The target is UPF0251 protein Ana3638_07115, a bacterial protein.

Target sequence: MPRSAKCRKVCAEFDHKVFTPEDNRLGYIVLSVDELEALRLCDLEDLEQEDAAKKMGISRGTFQRILYSGRHKTVEALCDGKGILVQGGNYEITERDCHCDFGCKRCKKQP

Starting nanobody, numbered sequentially along the chain: QVQLQESGGGLVQAGGSLRLSCAASGNSVEDLDMGWYRQAPGKEREFVAAILLDGDTNYADSVKGRFTISRDNAKNTVYLQMNSLKPEDTAVYYCASLVDNYWGQGTQVTVSS

In silico complex, binder last:
């Protein structure tokens, strides 16, 4: 079991995993589930990075690396007309932990 | 190098069914995110269904509940079961590996009303 990447807690279920532009001949960018969760917490739910990192159970430094990778991939897909495939990553689903003190707007369970 | 060969297309009446096959060579389908796409005349190629490495499946809204993607690792083949076919399903159907961007040559499906 590798210890180089901590298992990231993800409290949202991402049901839509394949995003395809009108012309999908340029292939897909793989966006990992933990990258999408970082984007969701910081860029959709507007949490500060420190709070988002705590919710994911990782250090702020680790969170920032995941966030910046996710941002780069998302923008690359949009700018280059590539699809996005949501797949992989080192994570676990923590629906019971979605009752959090951070005011997350899209947690599947209410406090 | 991965080569993909589609088969099973043809003419079918509305409400009918077809099963498309995509035989792969050069790599195992269990190691690839695989999908089906279709292109109707004068339209852009569009996503139909995908089966991912973990076995999870994804469908375009227009085919949910009617189409089923599956794979048989022993035969190194991906299938698309198409039920309750409609004239708007008429298109050339392509098998593809999503991340690696390999494509088959396509098989024609024509649904008559």

Every structure here was computed, as was every verdict on whether a change helped or hurt binding; nothing was measured.

## Mutant 1

We began in the nanobody's CDR2, with Leu53 to Phe. The starting design had no dependable pose on the target, so its residues had no known partners. One would have expected this variant to bind more weakly than the start. The aromatic ring brought no clear pose either, and the change was dropped.

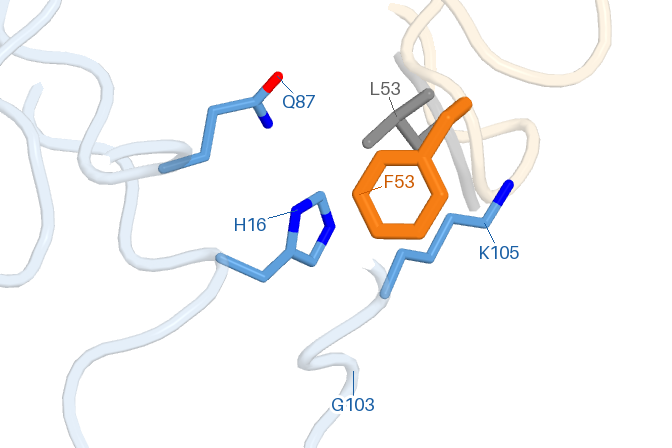
Leu53 to Phe near the target's His16 and Gln87, with the old side chain gray, the new one orange and target residues blue. In every panel, a dashed line is a polar contact in that particular model; a bond that most other predictions lack is treated as absent in the text.

## Mutant 2

Next came Leu52 to Ser in CDR2 and Asn101 to Tyr in CDR3. Once these were made, the predicted interaction was undermined. One side chain had shrunk and the other grown, but without a reliable pose, neither could be blamed.

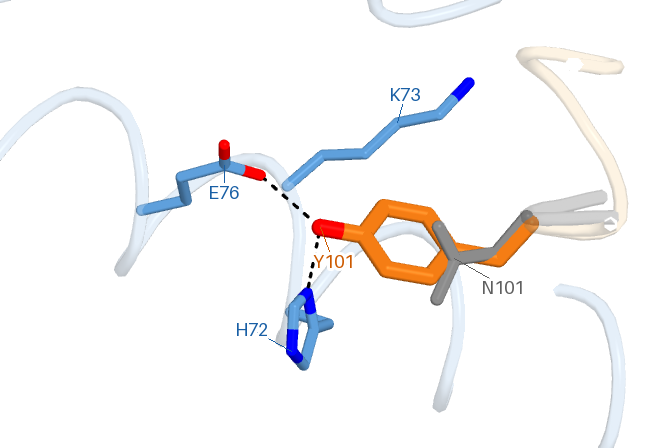
Asn101 to Tyr, with the target's His72, Lys73 and Glu76.

## Mutant 3

This mutant combined Asp56 to Tyr in CDR2 with Leu98 to Gly and Asn101 to Leu in CDR3. This form gripped the target less tightly in the model, and its placement stayed uncertain. Glycine may have loosened CDR3, though that was only a guess.

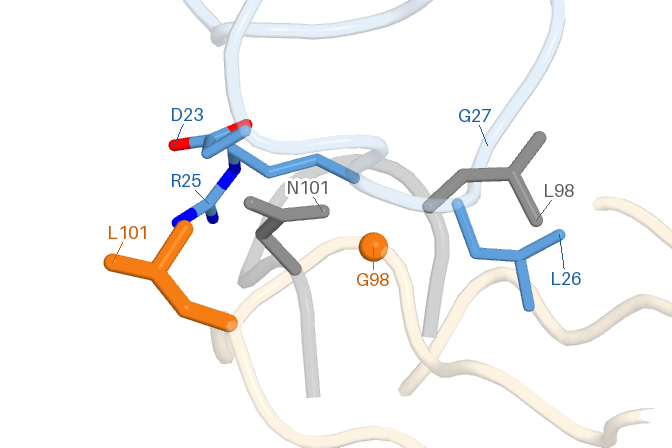
Leu98 to Gly and Asn101 to Leu, with the target's Arg25, Leu26 and Gly27.

## Mutant 4

Here we had Ala50 to Gly and Leu52 to Ser in CDR2, plus Leu98 to Met. We would have expected weaker binding than with the running best, still the starting design. Both CDR2 changes removed nonpolar surface, but there were no trustworthy contacts to explain the result.

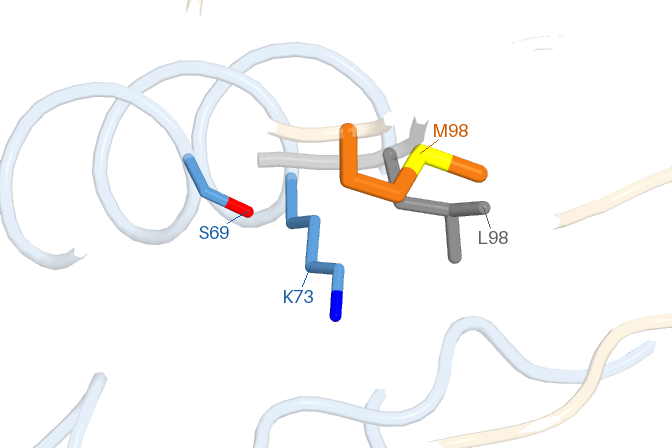
Leu98 to Met, with the target's Ser69 and Lys73.

## Mutant 5

Then came Leu52 to Ile and Asn58 to Tyr in CDR2, with Val99 to Met in CDR3. With these in place, the modelled interaction weakened. The added bulk did not settle the nanobody onto any site.

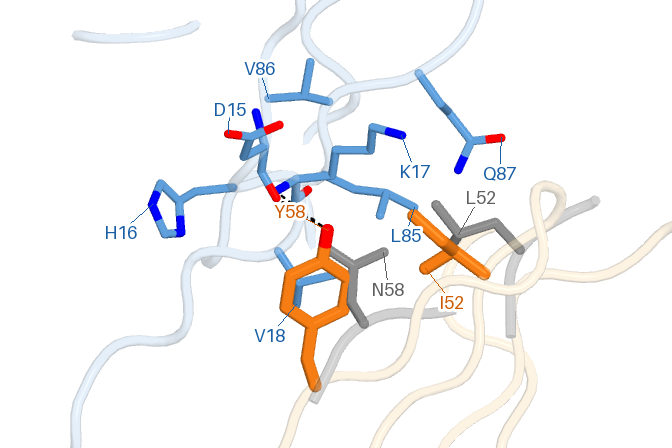
Asn58 to Tyr and Leu52 to Ile, with the target's Lys17, Val18 and Leu85.

## Mutant 6

This one paired Asp33 to Asn in CDR1 with Leu98 to Gln. The doubly changed binder was predicted to hold the target less tightly. It had lost a negative charge and a hydrophobic side chain, and its pose remained unresolved.

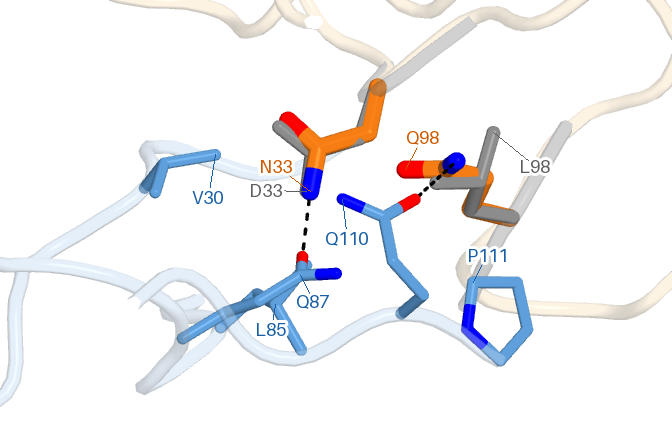
Leu98 to Gln and Asp33 to Asn, with the target's Val30, Leu85 and Gln87.

## Mutant 7

Now we saw Leu52 to Ile on its own. One would have expected it to bind more weakly than the running best. Isoleucine branches closer to the backbone and might have fitted less well, but no firm pose showed how.

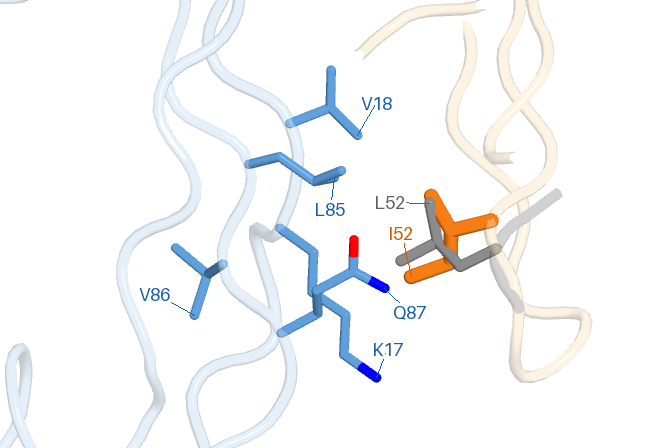
Leu52 to Ile, with the target's Val18, Leu85 and Gln87.

## Mutant 8

The same swap followed in CDR3, Leu98 to Ile. Once it was made, the computed interaction suffered. The docking was again too uncertain to tell us why.

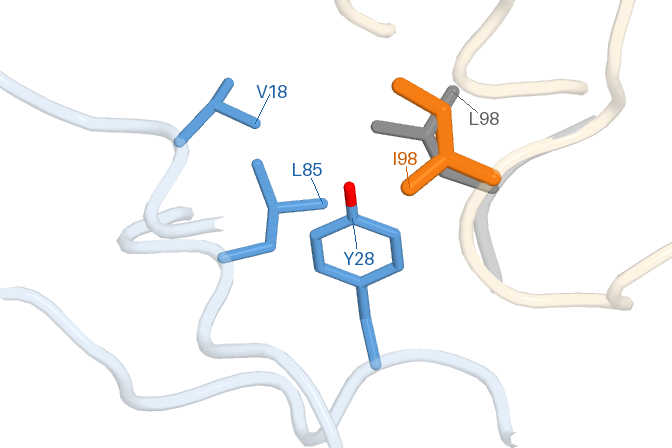
Leu98 to Ile, with the target's Val18, Tyr28 and Leu85.

## Mutant 9

This mutant carried Asn58 to Arg, Leu98 to Phe and Asn101 to Val. Its predicted grip was looser. It offered no credible contacts to interpret, and the starting design remained the running best.

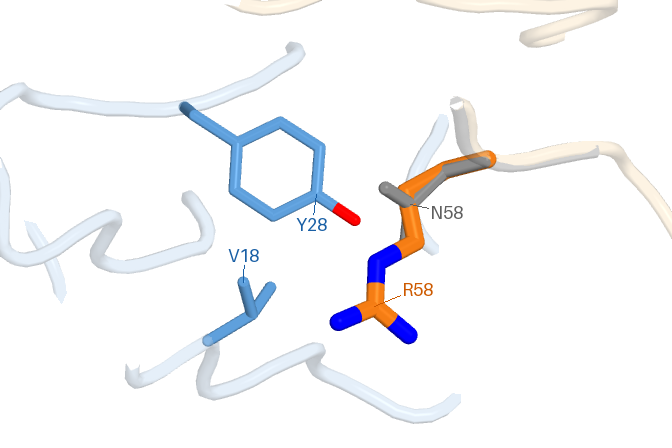
Asn58 to Arg, with the target's Val18 and Tyr28.

## Mutant 10

Next were Asp33 to Gln and Asn101 to Ser, neither with an established partner beforehand. One would have expected this variant to bind far more tightly, and it became the running best.

We now had a credible pose. Gln33 lay against Leu85 and Gln87 on a target strand. Ser101 rested on the target's Leu26 and hydrogen-bonded to the backbone of its Gly27. Plausibly, a long, neutral glutamine suited that partly hydrophobic strand better than a charged aspartate, while a small hydroxyl fitted close to the loop. The changes came together, so neither could claim the credit alone.

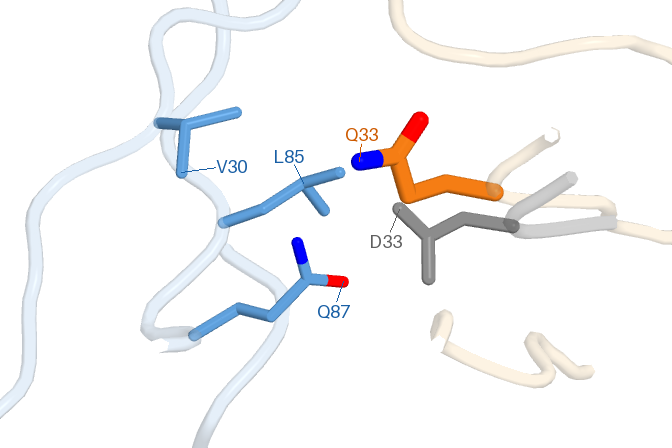
Asp33 to Gln, with the target's Val30, Leu85 and Gln87.

## Mutant 11

On that background came Ser28 to Pro in CDR1, Leu53 to Lys and Leu98 to Met. Ser28 had made no lasting contact. Leu53 had leaned on the target's Gln87 and hydrogen-bonded to it through its own backbone. Leu98 had paired backbone to backbone with the target's Gly27 and Tyr28, while packing against Tyr28 and Leu85. With all three changes, the predicted interaction was strengthened, and we carried them forward.

Pro28 stayed clear of the target, Lys53 only grazed Gln87, and Met98 kept leucine's contacts. Elsewhere, Gln33 gained a hydrogen bond to the target's Gln87, and Val99 met the target's Tyr28. Proline may have stiffened CDR1, or flexible methionine may have eased the packing, although Met98 had not been enough in mutant 4.

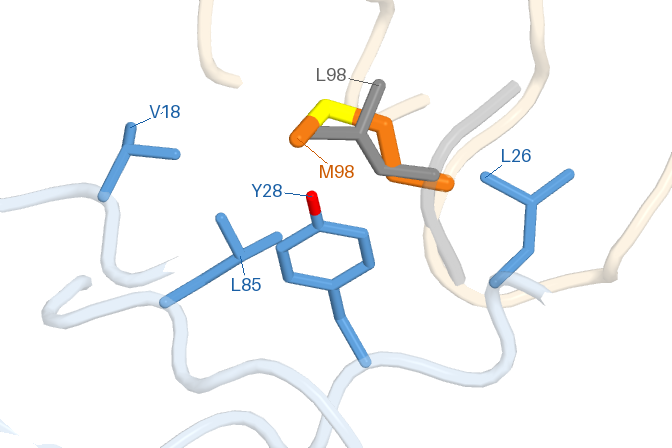
Leu98 to Met, with the target's Leu26, Tyr28 and Leu85.

## Mutant 12

We then had Asp56 to Ser and, in CDR3, Tyr102 to Phe. Asp56 had packed against the target's Lys17 and formed a salt bridge with it, while Tyr102 just brushed the target's Leu26. This form gripped more tightly in the model and became the running best.

Ser56 still touched Lys17, without the salt bridge, and Phe102 remained peripheral. Asp54 gained a backbone hydrogen bond to the target's Gln87, Gln33 traded its bond with Gln87 for packing, and Asn58 lost its bond to the backbone of Lys17. These shifts did not clearly explain the gain, but the salt bridge appeared dispensable.

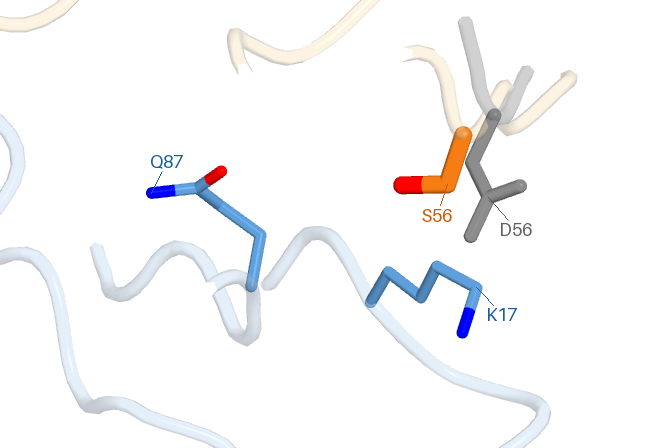
Asp56 to Ser, with the target's Lys17 and Gln87.

## Mutant 13

Now came Ala50 to Val and Ser56 to Leu. Ala50 had barely reached the target's Val18, and Ser56 sat against its Lys17. One would have expected far weaker binding than with the running best. The defined pose was lost, and both changes were discarded. Valine may have crowded a tight space, or leucine may have been a poor neighbour for the charged lysine.

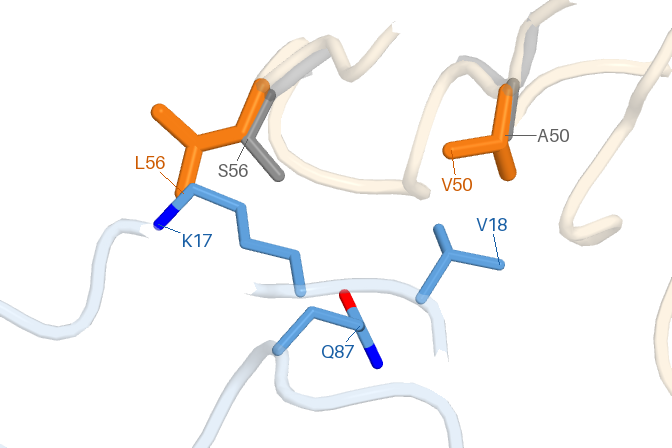
Ser56 to Leu and Ala50 to Val, with the target's Lys17, Val18 and Gln87.

## Mutant 14

This mutant changed two alanines, Ala50 to Asp and, in CDR3, Ala96 to His. The first lay at the edge of the target's Val18, and the second against its Leu26. Once both were replaced, the predicted interaction was severely undermined. Again the pose dissolved. Larger, polar groups probably fitted badly beside these hydrophobic residues, though either change could have been responsible.

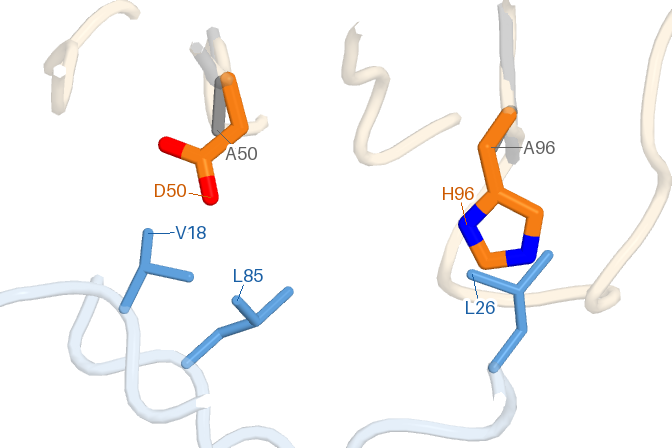
Ala96 to His and Ala50 to Asp, with the target's Val18, Leu26 and Leu85.

## Mutant 15

Here the only change was Asn58 to Ala, at a position resting on the target's Val18. The alanine form was predicted to grip more tightly, and it became the running best.

Ala58 kept the Val18 contact. Since mutant 12, the asparagine had lacked its hydrogen bond to the target, so a methyl group may have offered the packing without the cost of shielding an unpaired amide from water. The much larger tyrosine and arginine had appeared here only in losing combinations.

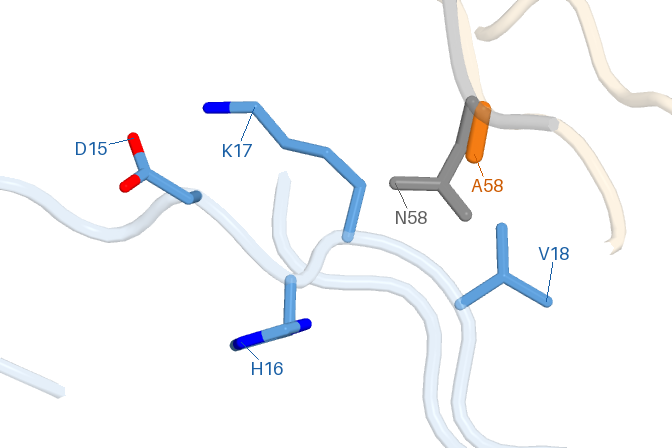
Asn58 to Ala, with the target's His16, Lys17 and Val18.

## Mutant 16

We then came to Leu52 to Phe, with Ser97 to Glu and Ser101 to Pro in CDR3. Leu52 had packed against the target's Leu85 and Gln87. Ser97 had skimmed the target's Leu26, and Ser101 had touched Leu26 and hydrogen-bonded to Gly27. One would have expected this variant to bind far more weakly, and it was set aside.

Phe52 kept only Leu85, Glu97 found no stable partner, and Pro101 touched Leu26 and Gly27 but could not donate the hydrogen bond. Gln33 lost its packing against the target's Val30 and Gln87. In the framework, Tyr37 shifted from the target's Leu26 to Tyr28, and Trp103 picked up the target's Arg25. The fit seemed disturbed at both the strand and the loop.

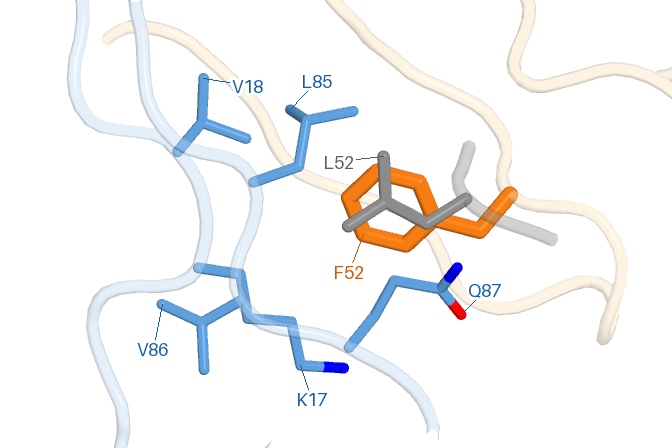
Leu52 to Phe, with the target's Val18, Leu85 and Gln87.

## What the target wants

The best design overall was mutant 15, predicted to bind far better than the start: QVQLQESGGGLVQAGGSLRLSCAASGNPVEDLQMGWYRQAPGKEREFVAAILKDGSTAYADSVKGRFTISRDNAKNTVYLQMNSLKPEDTAVYYCASMVDSFWGQGTQVTVSS

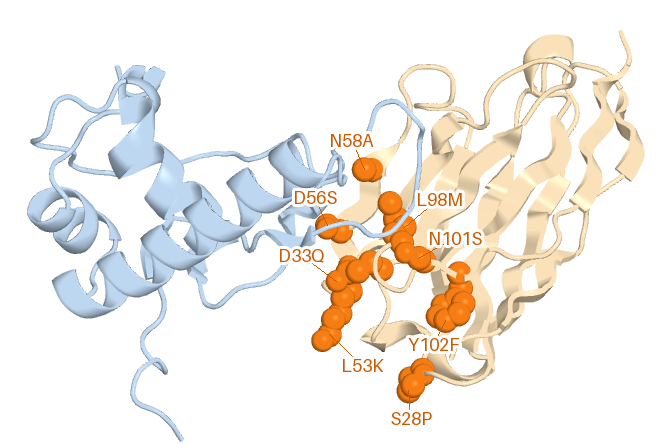
The final complex, with the target pale blue, the binder pale orange and side chains that differ from the start as orange spheres.

The predictions favored a binder that held three neighbouring patches. At the target's Asn24 to Tyr28 loop, Met98 supplied backbone pairing and hydrophobic packing, Val99 touched Tyr28, and the small Ser101 bonded to Gly27. Ala96 and the framework's Tyr37 and Trp103 gathered around the target's Leu26. Tyr37 also hydrogen-bonded to the target's Tyr28, and the backbone of Arg45 to its Asn24.

On the target's strands, the models favored neutral Gln33 against Val30, Leu85 and Gln87, with aliphatic Leu52 beside it and Asp54 hydrogen-bonding to Gln87 and Gly88. At the target's Lys17, Val18 and Thr20, they favored small residues, Ser56 and Ala58, alongside the framework's aromatic Phe47.

The predictions argued against enlarging Ala50, Ser56 or Ala96, replacing Leu52, or giving up the hydroxyl of Ser101, although most of those warnings came from combined changes.